# Fitting an antibody to a mixed polar and hydrophobic site on a truncated hemoglobin

This site asks a binder to do two things at once: cover exposed aliphatic side chains and accommodate the acidic and basic residues scattered among them. Burying hydrophobic surface generally helps, but burying a charge without a partner is costly, and here the two lie side by side across helices and a connecting loop. The target is a group 1 truncated hemoglobin from Micromonosporaceae, and the binder is an antibody Fv.

Target: MNAAIDVLTPTQSMYERIGGAETVRSVVDRLYVLVIEDERLRGYFDNVDLASQKRHMAALLSQVLGGPKAYGGRDLAEAHAPLRITAEHYALVGDYLTAALLIAHAPRDVIDAVGEVLAASRGQIVRSVEPDAVQLASRAG

Starting Fv: VH: EVQLQQSGAELVRPGALVKLSCKASGFSLTKHAIHWVKQRPEQGLELIGWIEHKSGKIIYDPKFQDKASITADTSSNTAYLQLSSLTSEDTAVYYCARKDRLAFAYWGQGTTLTVSS VL: DIKMTQSPSSMSASLGESVTITCKASRDVENFLSWYQQKPWKSPKTLIYYASKLADGVPSRFSGSGSGQDYSLTISSLESDDTATYYCLQAVTKLVTFGSGTKLELK

Backbone model:
Amino acid sequence: MNAAIDVLTPTQSMYERIGGAETVRSVVDRLYVLVIEDERLRGYFDNVDLASQKRHMAALLSQVLGGPKAYGGRDLAEAHAPLRITAEHYALVGDYLTAALLIAHAPRDVIDAVGEVLAASRGQIVRSVEPDAVQLASRAG
Amino acid sequence: EVQLQQSGAELVRPGALVKLSCKASGFSLTKHAIHWVKQRPEQGLELIGWIEHKSGKIIYDPKFQDKASITADTSSNTAYLQLSSLTSEDTAVYYCARKDRLAFAYWGQGTTLTVSS
Amino acid sequence: DIKMTQSPSSMSASLGESVTITCKASRDVENFLSWYQQKPWKSPKTLIYYASKLADGVPSRFSGSGSGQDYSLTISSLESDDTATYYCLQAVTKLVTFGSGTKLELK
């Protein structure tokens, strides 16, 4: 069994292939620059602990890409209780995350994988009614 | 057009209580927070605090937690700063301000408070 | 609890010169730093946001630079109207903090 798995030398995670923690930080930094320039989105970010929020986003993105599993679902859920995330705003943040990945020269399969996670996570993040204050811990964007 | 209109100058005695107002137009206090900032004569700017509109939680700089009381009335779209147990150290201009792009892009004209014995 | 150390506290300069004002944070503020101009008897006015982006209507002779903990505001080709006090602000946390200010006077 173990010898057969050695043929999978490209077991290098997507995280490792894009440059690990350094690149994830750069992508997250770019994402936040893009969102603060968008009038539709920047209100979500004007009055938060940005250092903490960016750390949580970096941890989530790292885990999505097969990197360190520092994301604790319950802890991130409690730290990211976003309010009133509309489908439109979720899509916009997803678009900016994709743009940040493109600027970082992420390979196509990485971009596609992130897109799939964004699509899969949409139902957990976007609310059809106004959510209470607790609910946006797990957004991929 | 975003505007912040503050109440007029106050002259009060030590030990008194004062309530300053900041009326917002062009946006709703249910969607954007108003921050209060103090500036003593010939001195710098200090955050007092702000009210988080979603939770109603008040975020105070610890220096002001026992001095200031921040409230808002969403029906009149007005924020309030109440200062208690006034001393000469409270003589200052008090501003309300709103962020945009993580900078204070909108400021009220300031309210001068003079605490005179 | 981020401390912002601004220097110099005051300075004089001549028309047409360039001056640089510095702001040092006690920790990385990740370019969430802004610069303000305050003239006597007036509210502060935003000059620079996100460390280096010029606010609307601000002349291009104002520029911001820096990253991490170290930031600068440069005013080139000084005009008499630039007599003011200048402040930096970090906005990376919920408790924003101002620098102590730099009073600029033209000779």

All structures and effects on binding described here are computed estimates, and none has been tested experimentally. Numbering is sequential along each chain, and antibody residues are marked VH or VL.

In the starting model, CDR-H3 reaches target E37, R42 and D46, while VH H35 and W50 meet target N47. VL contacts the helical surface from target V33 to E37 and from L50 to K54. Each step makes several substitutions in the template, the best design so far.

## Step 1: VH H35N, VL F32L/Y50W

VH H35N with VL F32L/Y50W is disfavored by the calculation. In the template, VH H35 in CDR-H1 hydrogen-bonds to target N47, VL F32 in CDR-L1 lies against target L50 and K54, and VL Y50 in CDR-L2 covers target V33 and I36. Asparagine may fall short of its partner, leucine offers less surface, and tryptophan needs more room. The variant cannot be placed reliably, so these remain inferences.

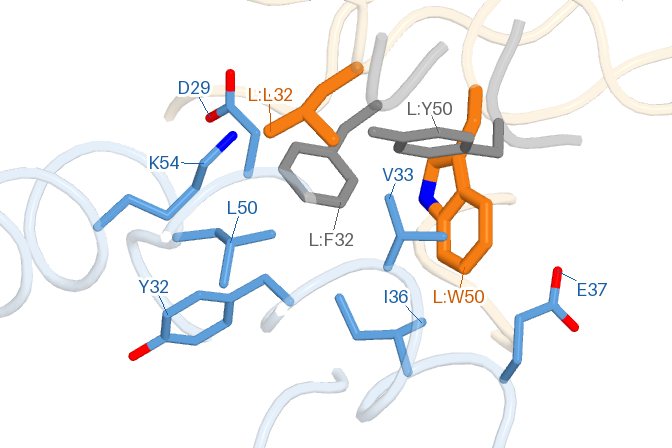
VL Y50W and F32L near target V33, I36, L50 and K54, with old side chains gray, new ones orange and target residues blue. Each close-up shows one of several predicted models, with close polar atoms joined by dashes; the description keeps to bonds found in a majority of the models.

## Step 2: VH A33Y/D100K, VL Y49M

The combination of VH A33Y/D100K and VL Y49M is strongly disfavored and gives no dependable binding geometry. VH D100 in CDR-H3 forms a salt bridge with target R42, which lysine would probably turn into repulsion. Methionine cannot reproduce the hydroxyl bond from framework VL Y49 to target E37, and tyrosine adds considerable bulk where VH A33 only grazes target N47.

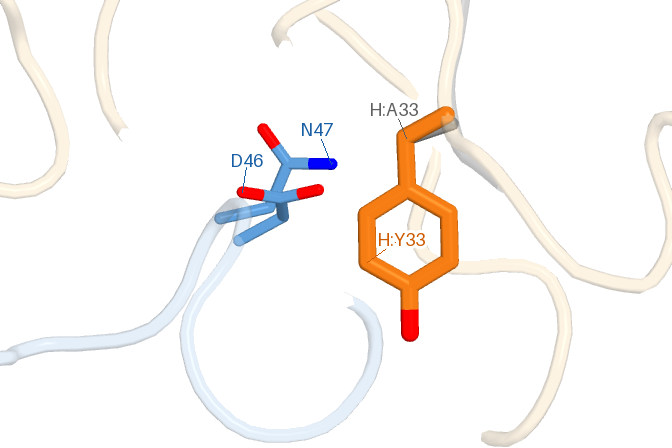
VH A33Y beside target D46 and N47.

## Step 3: VH K54N/D100N, VL V92L

For VH K54N/D100N with VL V92L, the calculation is strongly unfavorable. Asparagine keeps the shape of VH D100 but removes the charge that pairs with target R42. VL V92 in CDR-L3 makes a main-chain hydrogen bond to target L50 and touches A51, whereas VH K54 only brushes target L83. The lost charge is a plausible cause, although the new complex is too uncertain to check.

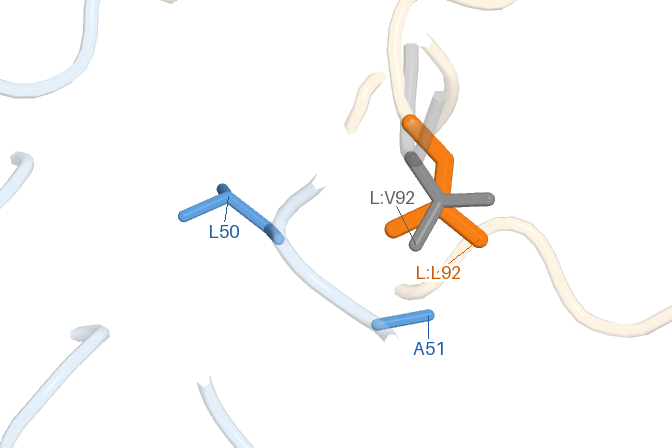
VL V92L next to target L50 and A51.

## Step 4: VH K54R/R101H, VL F32Y/Y49W

VH K54R/R101H plus VL F32Y/Y49W is disfavored, with its placement unresolved. Two partners of target E37 change together: VH R101, which supplies a salt bridge, and VL Y49. Histidine is shorter than arginine and mostly neutral, and tryptophan puts its donor elsewhere, so the carboxylate may be left poorly satisfied. The effects of the added hydroxyl at VL 32 and the peripheral arginine at VH 54 cannot be separated out.

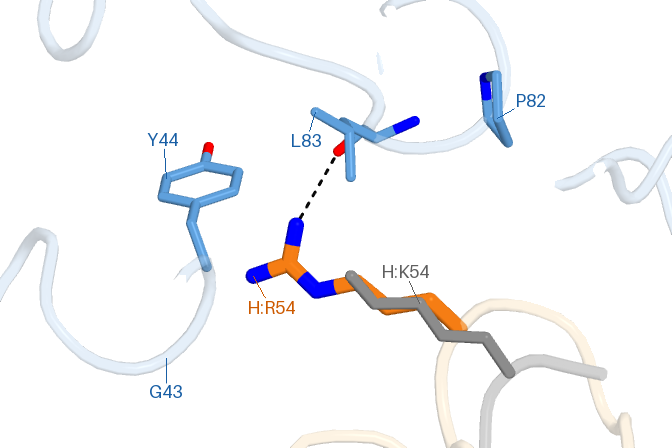
VH K54R near target G43, Y44, P82 and L83.

## Step 5: VH R101E, VL F32M/Y49V/Y50L

With VH R101E and VL F32M/Y49V/Y50L, the design is heavily disfavored and has no well-defined pose. Glutamate might relieve the like-charge proximity of VH R101 to target R42, but it would replace the bridge to target E37 with an acid facing an acid. VL also gives up its aromatic contacts with target V33, I36, E37, L50 and K54 in one move.

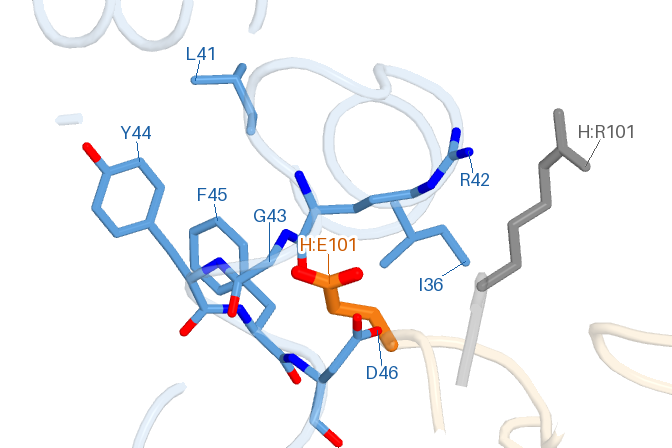
VH R101E, laid onto the template's pose, near target I36, R42 and D46.

## Step 6: VH E52K/S55N, VL S52D

VH E52K/S55N with VL S52D is favored by the calculation. None of the original residues has a stable target contact. In the shifted pose, VH K52 in CDR-H2 hydrogen-bonds to the backbone of target G43, a natural pairing of ammonium and carbonyl, while VH L102 loses its backbone bond to target D46. VH N55 and VL D52 still make no steady contact. The lysine is the visible candidate for the gain, but it is not tested alone. All three substitutions enter the template.

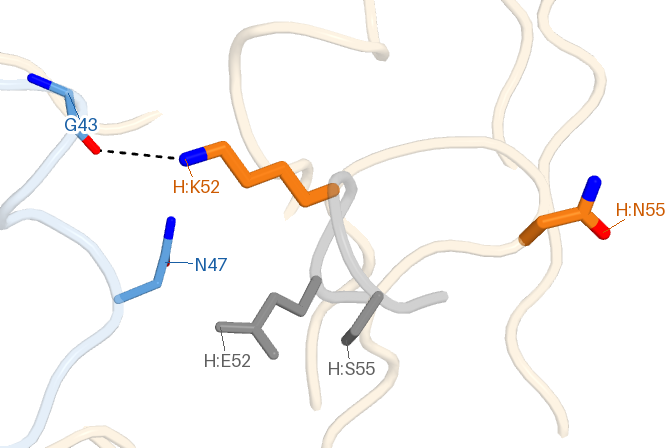
VH E52K and S55N near target G43 and N47, with the old binder laid onto the new pose.

## Step 7: VH A33N/D100N, VL T93R

VH A33N/D100N together with VL T93R is strongly disfavored, and no credible complex emerges. VH A33 and VL T93 only skim the target loop from N47 to D49, so larger residues could crowd it, even though arginine might complement D49. As in steps 2 and 3, the acid facing target R42 is removed, which strengthens the suspicion that this salt bridge matters.

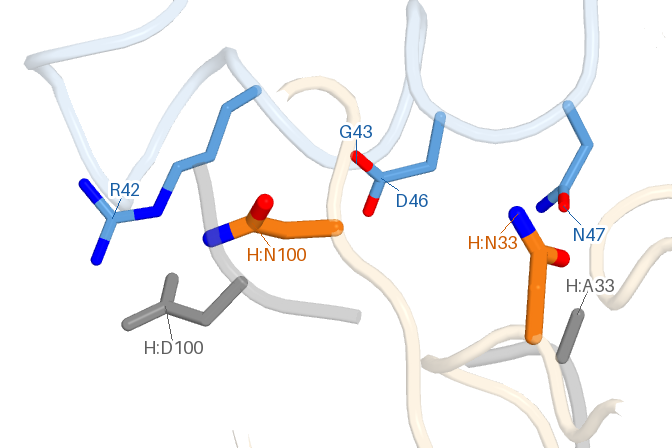
VH D100N and A33N, laid onto the template's pose, near target R42, G43, D46 and N47.

## Step 8: VL Y49F/K53Y/T93G

The triple substitution VL Y49F/K53Y/T93G is disfavored by a wide margin. Phenylalanine retains the ring of VL Y49 but cannot hydrogen-bond to target E37. Replacing VL K53, which lightly touches target V33 and E37, also removes a positive charge near that acid, and glycine may loosen CDR-L3. With the orientation uncertain, poorer support for E37 is only a plausible reading.

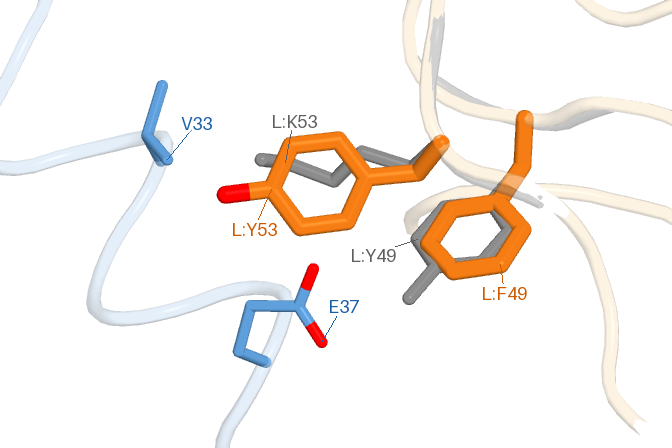
VL K53Y and Y49F, laid onto the template's pose, beside target V33 and E37.

## Step 9: VH W50Y/R101N, VL Y50D

VH W50Y/R101N with VL Y50D is strongly disfavored and fails to dock convincingly. Asparagine cannot supply the salt bridge from VH 101 to target E37, and tyrosine shrinks the aromatic face that VH W50 presents to target N47. Aspartate at VL 50 would put a charge against hydrophobic target V33 and I36, where desolvation is likely to be expensive.

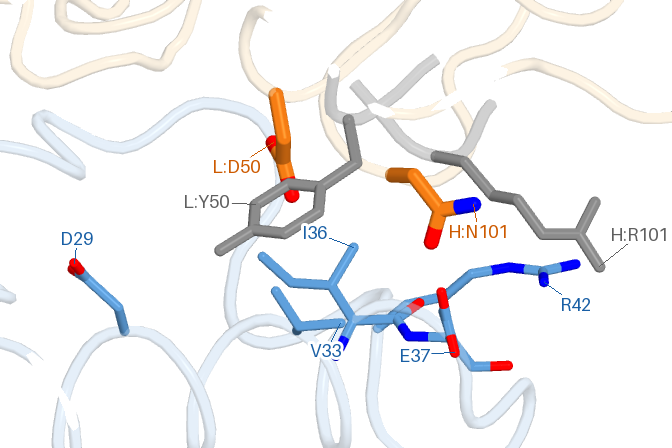
VH R101N and VL Y50D near target D29, V33, I36, E37 and R42.

## Step 10: VH K52N, VL Y50L/A91S/K94S

For VH K52N with VL Y50L/A91S/K94S, the calculation is favorable. VL L50 keeps the contact with target I36 but gives up V33, so an aliphatic residue can serve here; its appearance in step 5 came with quite different companions. VL S91, like the alanine, just reaches target L50, and VL S94 touches the target loop more lightly than the lysine that rested on V48 and D49.

The pose shifts. VH N52 loses the bond to the target G43 backbone, but VH K54 takes it over. VH K99 gains a hydrogen bond to target N47 while losing its packing against D46. The benefit may come from this reseating as a whole, and all four substitutions are carried forward.

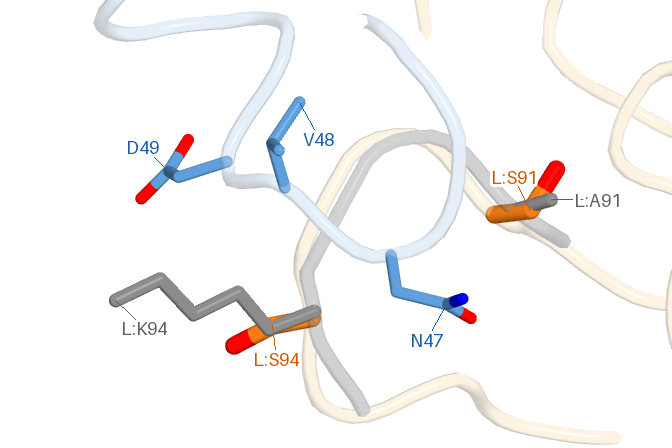
VL K94S and A91S near target N47, V48 and D49.

## Step 11: VL L50Y/S91A/L95P

VL L50Y/S91A/L95P is sharply disfavored, leaving the binding mode undefined. Two substitutions restore earlier residues, near target I36 and target L50 respectively. VL L95 has no steady target contact, but proline could distort the CDR-L3 backbone that bonds to the target. Since the tyrosine and alanine were accommodated before, proline is a reasonable suspect, though the reversions may also suit the shifted pose less well.

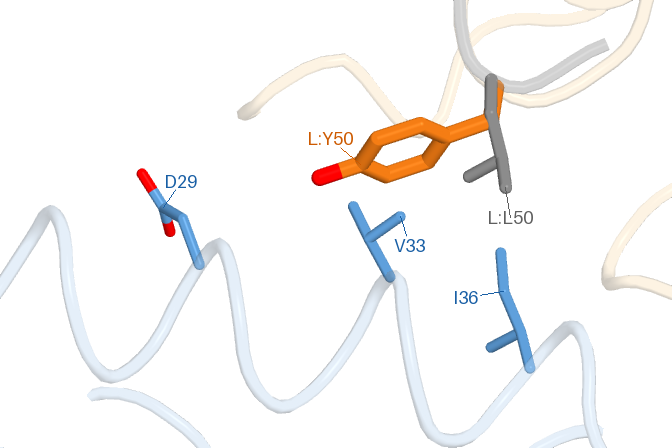
VL L50Y near target D29, V33 and I36.

## Step 12: VH N52K/K54D/F104L

VH N52K/K54D/F104L is favored by the calculation. The restored VH K52 only grazes target G43 and N47, VH D54 loses the lysine's bond to the G43 backbone, and VH 104 has no steady contact before or after. The bond from VH K99 to target N47 also disappears. The contacts do not explain this gain, and they caution against treating the G43 bond as essential. This variant becomes the template.

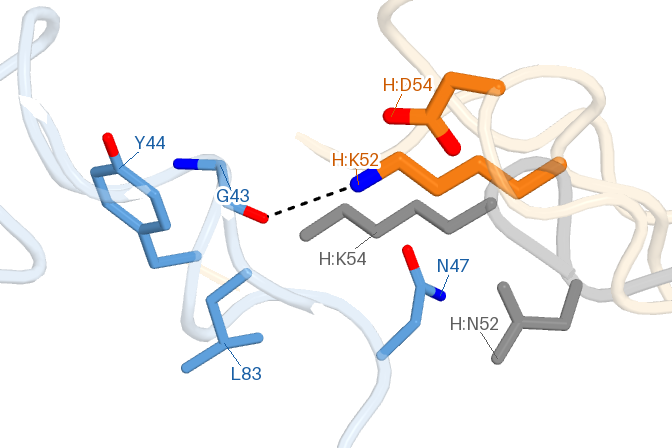
VH K54D and N52K near target G43, Y44, N47 and L83.

## Step 13: VH H35L, VL E30V/Y49K

The set VH H35L and VL E30V/Y49K is strongly disfavored, with no trustworthy pose. VL E30 in CDR-L1 bridges to target K54 and touches A51, despite lying near target D29. Valine would remove the attraction along with the repulsion. Lysine at VL 49 could in principle pair with target E37, but lacks the ring that lies against it. VH H35 by now only brushes target N47, so leucine may matter more within the Fv.

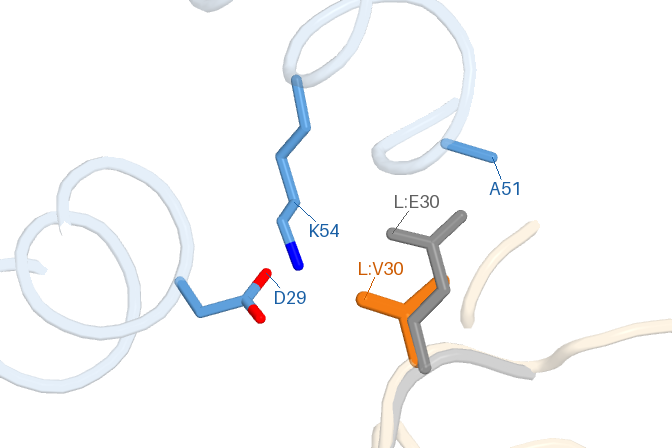
VL E30V, laid onto the template's pose, near target D29, A51 and K54.

## Step 14: VL K53D/V92L/S94G

VL K53D/V92L/S94G is strongly disfavored. Locally, the shifted model looks attractive: VL L92 touches and makes main-chain bonds to both target L50 and A51, and VL G94 trades contact with target V48 for a backbone bond to D49. VH also gains packing against target N47 and P82.

However, VL D53 puts a negative charge beside target E37, where the lysine had rested, and VL Y49 loses its bond to that residue. VL F32 loses contact with target K54, and VL E30 with A51. These losses apparently outweigh the added contacts.

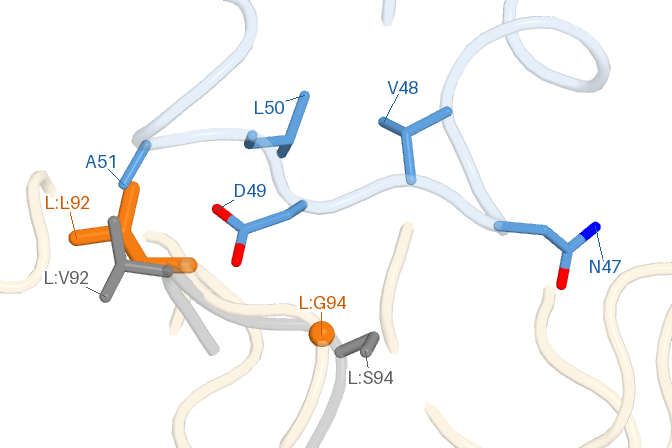
VL V92L and S94G along target N47, V48, D49, L50 and A51.

## Step 15: VH R101K, VL F32L/Y49F

For VH R101K with VL F32L/Y49F, the result is strongly unfavorable. VH K101 still touches target R42 but loses I36 and the bridge to E37, while VL F49 makes no steady contact. VL L32 keeps target L50 but loses K54. Elsewhere, the VH D100 bridge to target R42 breaks, and contacts of VH L102 with target L50 and VL E30 with A51 go too, although VH L102 regains its backbone bond to target D46. These conservative-looking changes suggest that reach and hydrogen-bond geometry matter alongside charge and hydrophobicity.

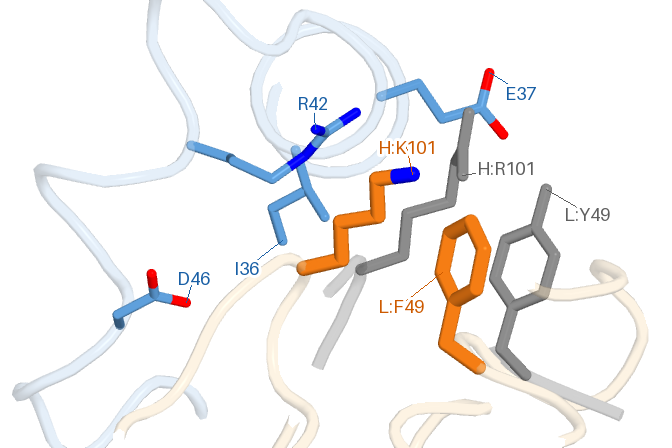
VH R101K and VL Y49F near target I36, E37, R42 and D46.

## The resulting design

The best design is the template from step 12. It is strongly favored over the start by the calculation, and its interface is modeled with confidence. It carries VH E52K/K54D/S55N/F104L and VL Y50L/S52D/A91S/K94S.

Final Fv: VH: EVQLQQSGAELVRPGALVKLSCKASGFSLTKHAIHWVKQRPEQGLELIGWIKHDNGKIIYDPKFQDKASITADTSSNTAYLQLSSLTSEDTAVYYCARKDRLALAYWGQGTTLTVSS VL: DIKMTQSPSSMSASLGESVTITCKASRDVENFLSWYQQKPWKSPKTLIYLADKLADGVPSRFSGSGSGQDYSLTISSLESDDTATYYCLQSVTSLVTFGSGTKLELK

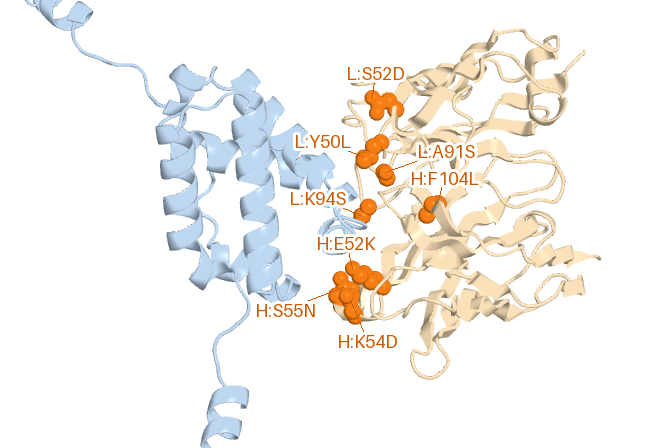
The final complex, with the target pale blue, the binder pale orange and side chains that differ from the start as orange spheres.

## What this target wants

The predictions favor keeping partners for the target's charges: VH R101 and the phenol of VL Y49 at E37, with VL K53 alongside; VH D100 at R42; and VL E30 at K54. Between these, they favor hydrophobic cover from VH L102 over target I36 and L50, VL F32 over target L50 and K54, and a residue such as leucine at VL 50 against target I36. Along the target loop and the helix that follows, the preferred model has VH K99 bonded to the D46 backbone, VH W50 against N47, a small serine at VL 94 beside V48, and the VL V92 main chain bonded to L50.

The calculations argue against acids facing target E37 or the V33 and I36 patch, neutralizing VH D100, and even conservative replacement of VH R101, VL F32 or VL Y49. The favored steps leave the salt-bridging residues intact and mostly change peripheral positions, especially in CDR-H2. Because every substitution comes with others, these are preferences inferred from combinations.